# Side-chain changes in a nanobody against flagellin

The target is flagellin from Eubacteriales, possibly a single domain of it.

Target sequence: MAYRDMNGNITINENAANADIKRLCAAKQYLVDSENAINSLIKQAADGQGETATAVVEKANELKMQIEKLISALENTEDYISRTVAKYKRIDKEVTESIINSTRIFGDEINGGN

Starting nanobody, numbered sequentially like the target: QVQLVESGGGLVQAGGSLRLSCTASGRTRYINTMAWFRQAPGKERDRVSAINIKDGSTWYHDSVKGRFTISRDNAKNTVYLQMNSLKPEDTAVYYCAASYSISFNDEDIFAYWGQGTQVTVSS

All structures and binding effects here are computed by a model rather than measured.

1. The first mutant combines Tyr100→Arg and Ile102→Val in the nanobody's CDR3 loop. Tyr100 lies against target Lys28, Gln29 and Val32, and Ile102 against target Glu78, Asp79 and Ser82. The pair is predicted to diminish binding, so the starting nanobody remains the working design. No reliable pose emerges, and neither change can be blamed individually.

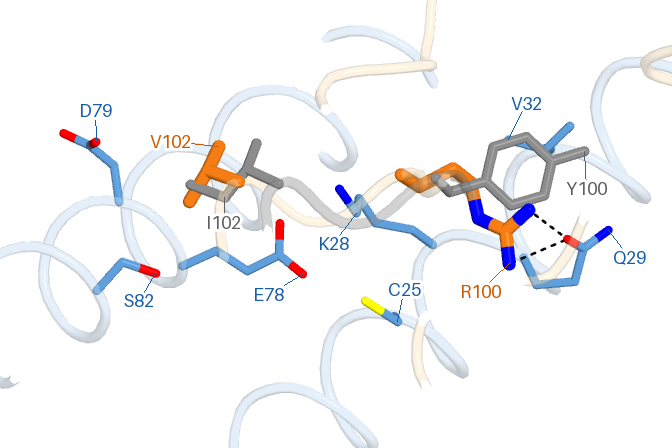
Tyr100→Arg and Ile102→Val near target Lys28, Val32 and Glu78, with old side chains gray, new ones orange and target residues blue. Here and below, any dashes link polar atoms that lie close in one sampled model; the description keeps to bonds found in a majority of the models.

2. Ser101→Lys replaces a small CDR3 residue that touches target Cys25 and hydrogen-bonds to Glu78. This mutant is expected to be a weaker binder and is dropped. Lysine might seem a natural partner for glutamate, but the model cannot place the nanobody with confidence, leaving the cause open.

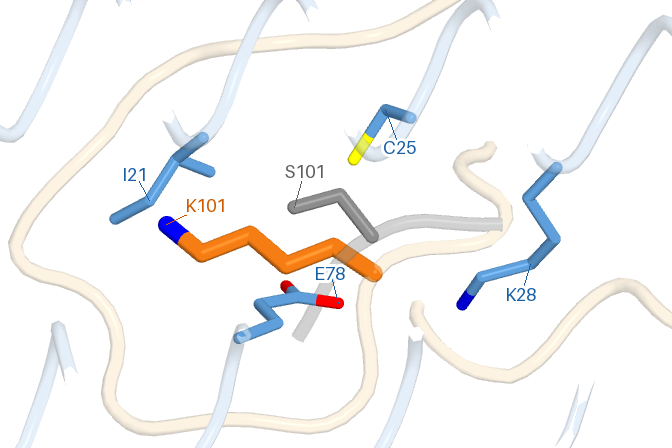
Ser101→Lys with target Ile21, Cys25, Lys28 and Glu78.

3. Ser101→Lys now comes with Tyr100→Asp, altering the neighbors that meet the target from Cys25 to Val32 and at Glu78. Together they are predicted to diminish binding sharply and are discarded. The pose is again uncertain. Since lysine alone costs less, aspartate probably adds harm, perhaps by putting a short, charged group where a ring covered target Val32.

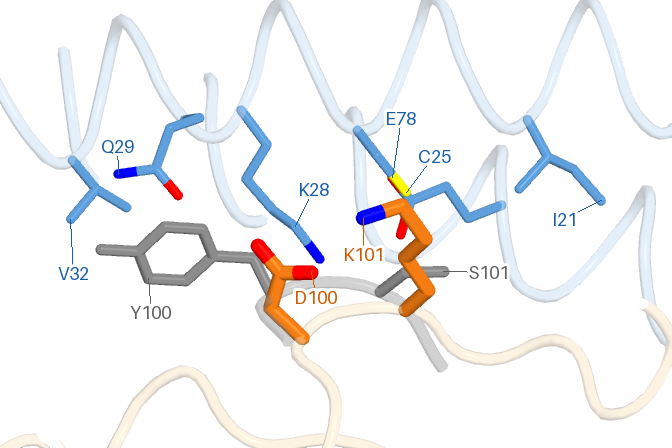
Tyr100→Asp and Ser101→Lys with target Cys25, Lys28, Val32 and Glu78.

4. In CDR1, Arg27→Tyr is paired with Tyr30→His. Arg27 hydrogen-bonds to target Asn36, while Tyr30 rests on target Lys28, Val32, Glu35 and Ile71. The result is expected to be a much stronger binder and becomes the working design. Tyr27 spreads across target Val32, Glu35 and Asn36 and hydrogen-bonds to Glu35. His30 keeps Val32 and Ile71 and hydrogen-bonds to Glu35 and Glu68. Both rings can cover nonpolar surface while bonding to acids, which may explain their joint gain.

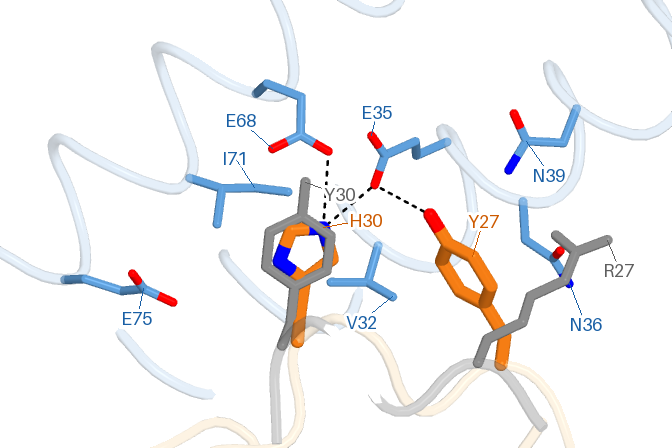
Arg27→Tyr and Tyr30→His with target Val32, Glu35, Asn36, Glu68 and Ile71.

5. Asp106→Tyr changes a CDR3 residue with no steady target contact in the working design. Predicted binding is essentially unchanged, and the aspartate stays. The tyrosine only grazes target Ala17 and Val85, while the nanobody's Ser101 loses contact with target Cys25. The ring apparently fails to settle in enough to help.

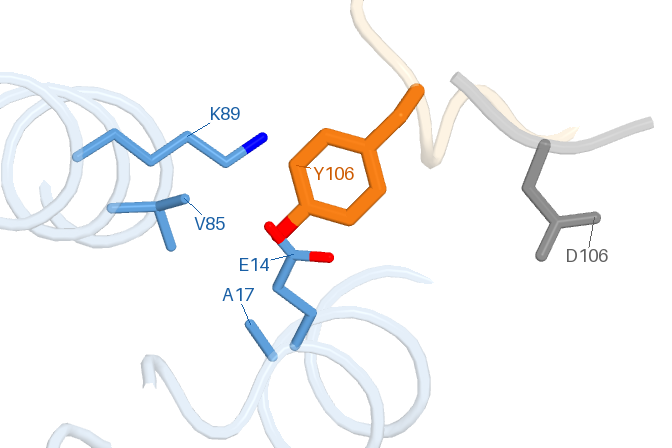
Asp106→Tyr near target Ala17 and Val85, with the old nanobody overlaid on the new pose.

6. This mutant carries Tyr100→Gly, Ser103→Lys and Tyr112→Leu, all in CDR3. Tyr100 covers target Lys28, Gln29 and Val32, the Ser103 backbone bonds to target Glu78, and Tyr112 brushes target Gln29 and Asp33. A far weaker binder is expected, and the changes are rejected. There is no dependable pose. Glycine removes the packing surface at 100 and may loosen the loop, but the other changes could also contribute.

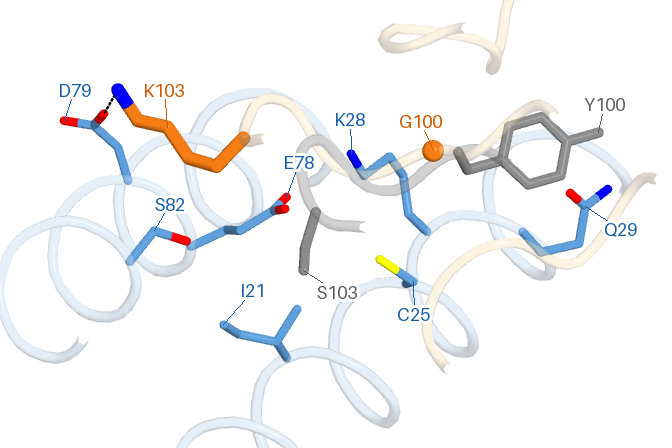
Tyr100→Gly and Ser103→Lys with target Lys28, Gln29 and Glu78.

7. Tyr27→Glu removes the ring lying on target Val32, Glu35 and Asn36, while Ile109→Val shortens a CDR3 side chain touching target Lys22. The combination is predicted to diminish binding and is not kept. Val109 still reaches Lys22, but Glu27 retains only Asn36. Lost coverage and an acid near target Glu35 are plausible causes.

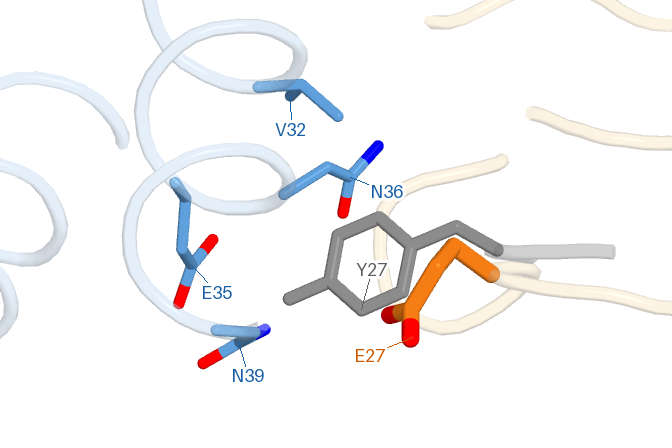
Tyr27→Glu with target Val32, Glu35, Asn36 and Asn39.

8. Next come Arg29→His, Tyr100→Ile and Ser103→Leu. Arg29, in CDR1, forms a salt bridge with target Glu68, Tyr100 sits on target Lys28, Gln29 and Val32, and Ser103 bonds to target Glu78. The mutant is expected to be a weaker binder, so the working design stands. Ile100 preserves the tyrosine's contacts, but His29 hardly reaches Glu68, and Leu103 trades the Glu78 bond for packing on target Ile21. Nanobody Ile109 also leaves target Lys22. These losses may outweigh the gains, which include a hydrogen bond from nanobody Tyr112 to target Gln29.

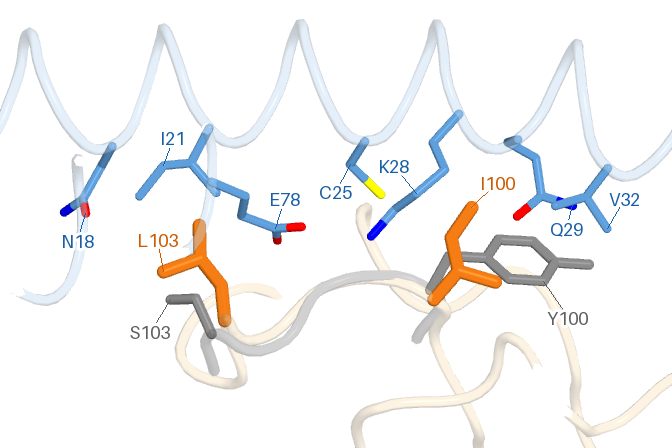
Tyr100→Ile and Ser103→Leu with target Ile21, Lys28, Gln29, Val32 and Glu78.

9. Tyr27→Leu, made alone, replaces the ring that spans target Val32, Glu35 and Asn36. It is predicted to diminish binding greatly, and tyrosine stays. Leucine touches only Asn36, and nanobody His30 loses its bond to target Glu68, although Arg29 gains a salt bridge to Glu35. Hydrophobicity alone seems insufficient here: tyrosine's reach and hydroxyl probably both matter.

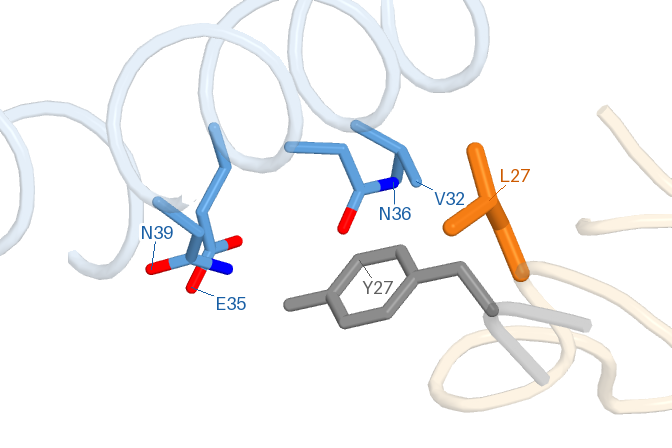
Tyr27→Leu with target Val32, Glu35, Asn36 and Asn39.

10. Ser99→Glu and Ile109→Val alter CDR3 residues that skim target Cys25 and rest on target Lys22, respectively. This mutant is expected to be a much weaker binder and is set aside. Without a trustworthy pose, crowding by the larger, charged glutamate is only a guess.

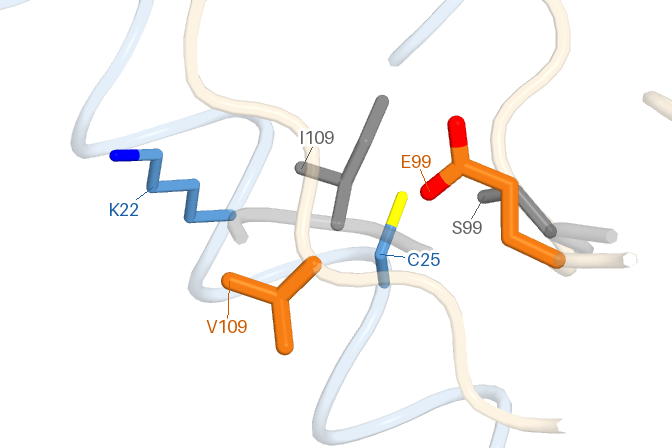
Ser99→Glu and Ile109→Val with target Lys22 and Cys25.

11. Ser103→Gly strips the side chain from a residue whose backbone hydrogen-bonds to target Glu78. Binding is predicted to stay about level, and serine is retained. Glycine makes the same bond, suggesting that the backbone does the work here.

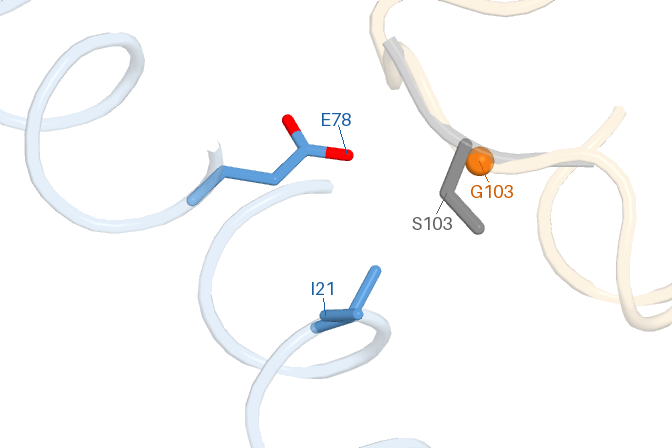
Ser103→Gly with target Ile21 and Glu78.

12. Arg29→Lys, His30→Tyr and Ser101→Lys arrive together. Arg29 pairs with target Glu68, His30 hydrogen-bonds to target Glu35 and Glu68, and Ser101 meets target Cys25 and Glu78. The set is predicted to boost binding and is carried forward. Lys29 bridges both Glu35 and Glu68, Tyr30 covers Val32, Glu35 and Ile71, and Lys101 lies along Ile21 and Cys25, presumably using its hydrocarbon stem. Nanobody Tyr27 and Ser103 gain hydrogen bonds to target Asn39 and Ser82, while Asp108 loses its salt bridge to target Lys22. Lys101 was unfavorable alone in the starting nanobody, so either its effect depends on context or the other changes compensate.

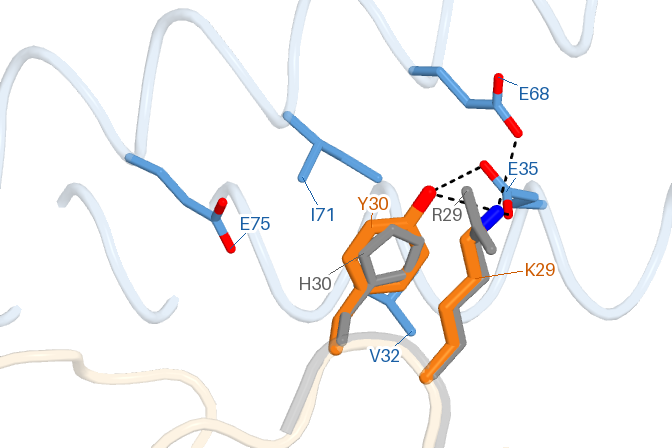
Arg29→Lys and His30→Tyr with target Val32, Glu35, Glu68 and Ile71.

13. Tyr100→Trp and Ile109→Tyr enlarge the residues facing target Lys28, Gln29 and Val32 and target Lys22, respectively. A far weaker binder is expected, and neither change is adopted. The model finds no convincing pose. Added bulk may crowd the loop against the target helix, though at which position is unclear.

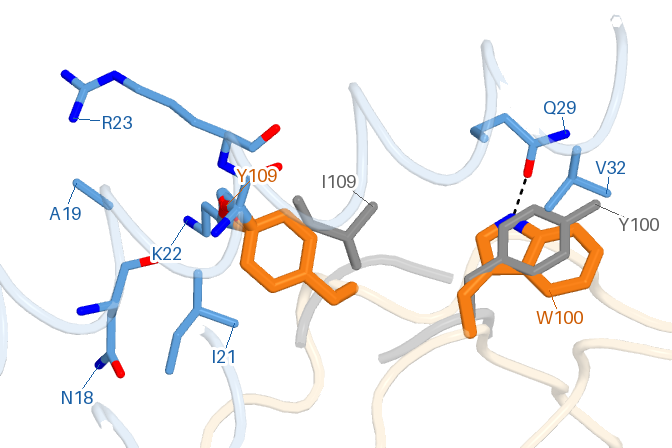
Tyr100→Trp and Ile109→Tyr with target Lys22, Gln29 and Val32.

14. Asp106→Phe revisits the CDR3 aspartate, which still lacks a steady partner. The change is predicted to boost binding and joins the working design. The ring packs against target Ala17, Asn18, Ile21, Ser82 and Val85, and nanobody Glu107 takes over from Asn105 in hydrogen-bonding to Asn18. Burying this largely nonpolar patch probably supplies the gain. Tyrosine's earlier lack of effect could reflect its hydroxyl or the different residues then at 29, 30 and 101.

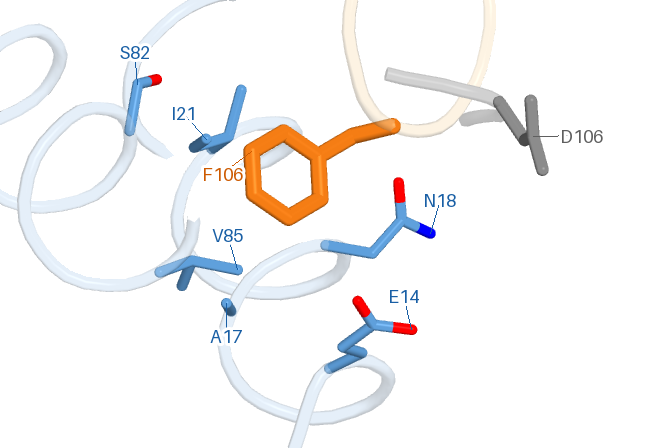
Asp106→Phe with target Ala17, Asn18, Ile21, Ser82 and Val85.

15. Phe106→Asn puts a small amide in place of the ring on the target's Ala17, Ile21 and Val85 patch. This is predicted to diminish binding substantially, so phenylalanine remains. Asparagine makes only glancing contact with target Asn18 and Lys22, and nanobody Asn32 and Ile102 both lose target Glu75. The ring may therefore steady the wider interface as well as cover its own patch.

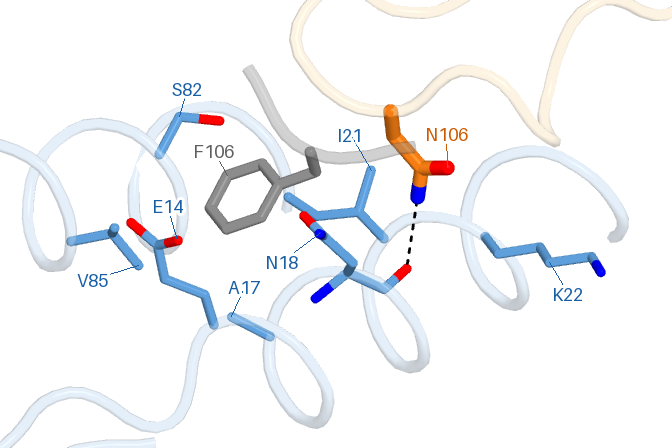
Phe106→Asn with target Ala17, Asn18, Ile21, Lys22 and Val85.

16. Here Asn32→Ala in CDR1 accompanies Tyr100→Trp and Tyr112→Arg. Asn32 hydrogen-bonds to target Glu75, Tyr100 lies on target Lys28, Gln29 and Val32, and Tyr112 lightly touches target Gln29 and Asp33. The mutant is expected to be a weaker binder and is left behind. Trp100 keeps the tyrosine's contacts and adds a hydrogen bond to Gln29, so a larger ring can fit. Ala32 and Arg112 have no lasting partners, which may explain the decline despite a new salt bridge from nanobody Lys54 to target Glu75.

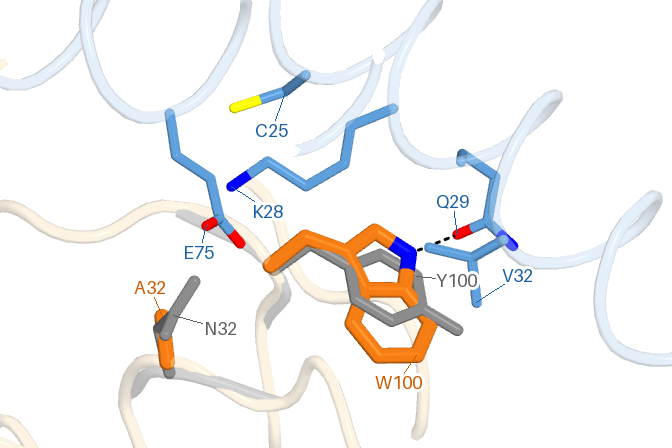
Asn32→Ala and Tyr100→Trp with target Lys28, Gln29, Val32 and Glu75.

17. Tyr30→Val and Lys101→Arg replace the ring on target Val32, Glu35 and Ile71 and the chain along target Ile21 and Cys25. The pair is predicted to diminish binding severely and is not taken up. The pose is too uncertain to show why, though valine lacks the reach and hydrogen bonding of tyrosine or histidine.

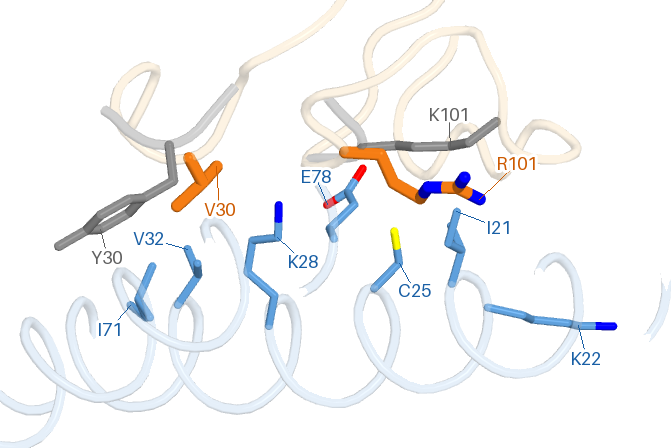
Tyr30→Val and Lys101→Arg near target Ile21, Cys25, Val32 and Ile71, with the mutant overlaid on the earlier pose.

The best design is mutant 14, which differs from the start by Arg27→Tyr, Arg29→Lys, Ser101→Lys and Asp106→Phe. It is expected to be a much stronger binder than the starting nanobody, with moderate confidence in its modelled interface.

Final sequence: QVQLVESGGGLVQAGGSLRLSCTASGYTKYINTMAWFRQAPGKERDRVSAINIKDGSTWYHDSVKGRFTISRDNAKNTVYLQMNSLKPEDTAVYYCAASYKISFNFEDIFAYWGQGTQVTVSS

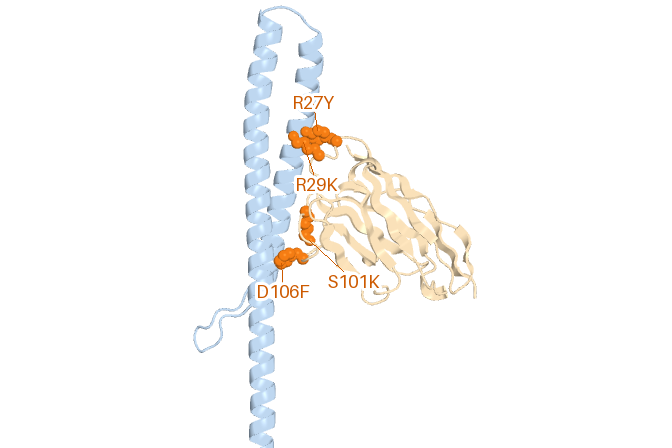
The final complex, with the target pale blue, the nanobody pale orange and side chains that differ from the start as orange spheres.

On this helical target, the predictions favor aromatic rings over nonpolar patches, bordered by polar bonds to glutamates. The clearest preferences in the nanobody are Tyr27, which covers target Val32 and bonds to Glu35, and Phe106, over target Ala17, Ile21 and Val85. Evidence from combined changes supports a long, positive side chain at 29 for target Glu35 and Glu68, tyrosine or histidine at 30 for Val32 and Ile71, and a hydrogen-bonding residue at 32 for Glu75.

In CDR3, the favored design keeps Tyr100 on target Lys28, Gln29 and Val32, Lys101 along Ile21 and Cys25, backbone bonding from 102 and 103 to Glu78, and Glu107 and Ile109 against Lys22. The predictions argue against leucine or glutamate at 27, a small polar residue at 106, and probably a tiny or charged one at 100. They also caution against transferring Lys101 without the changes that accompany it.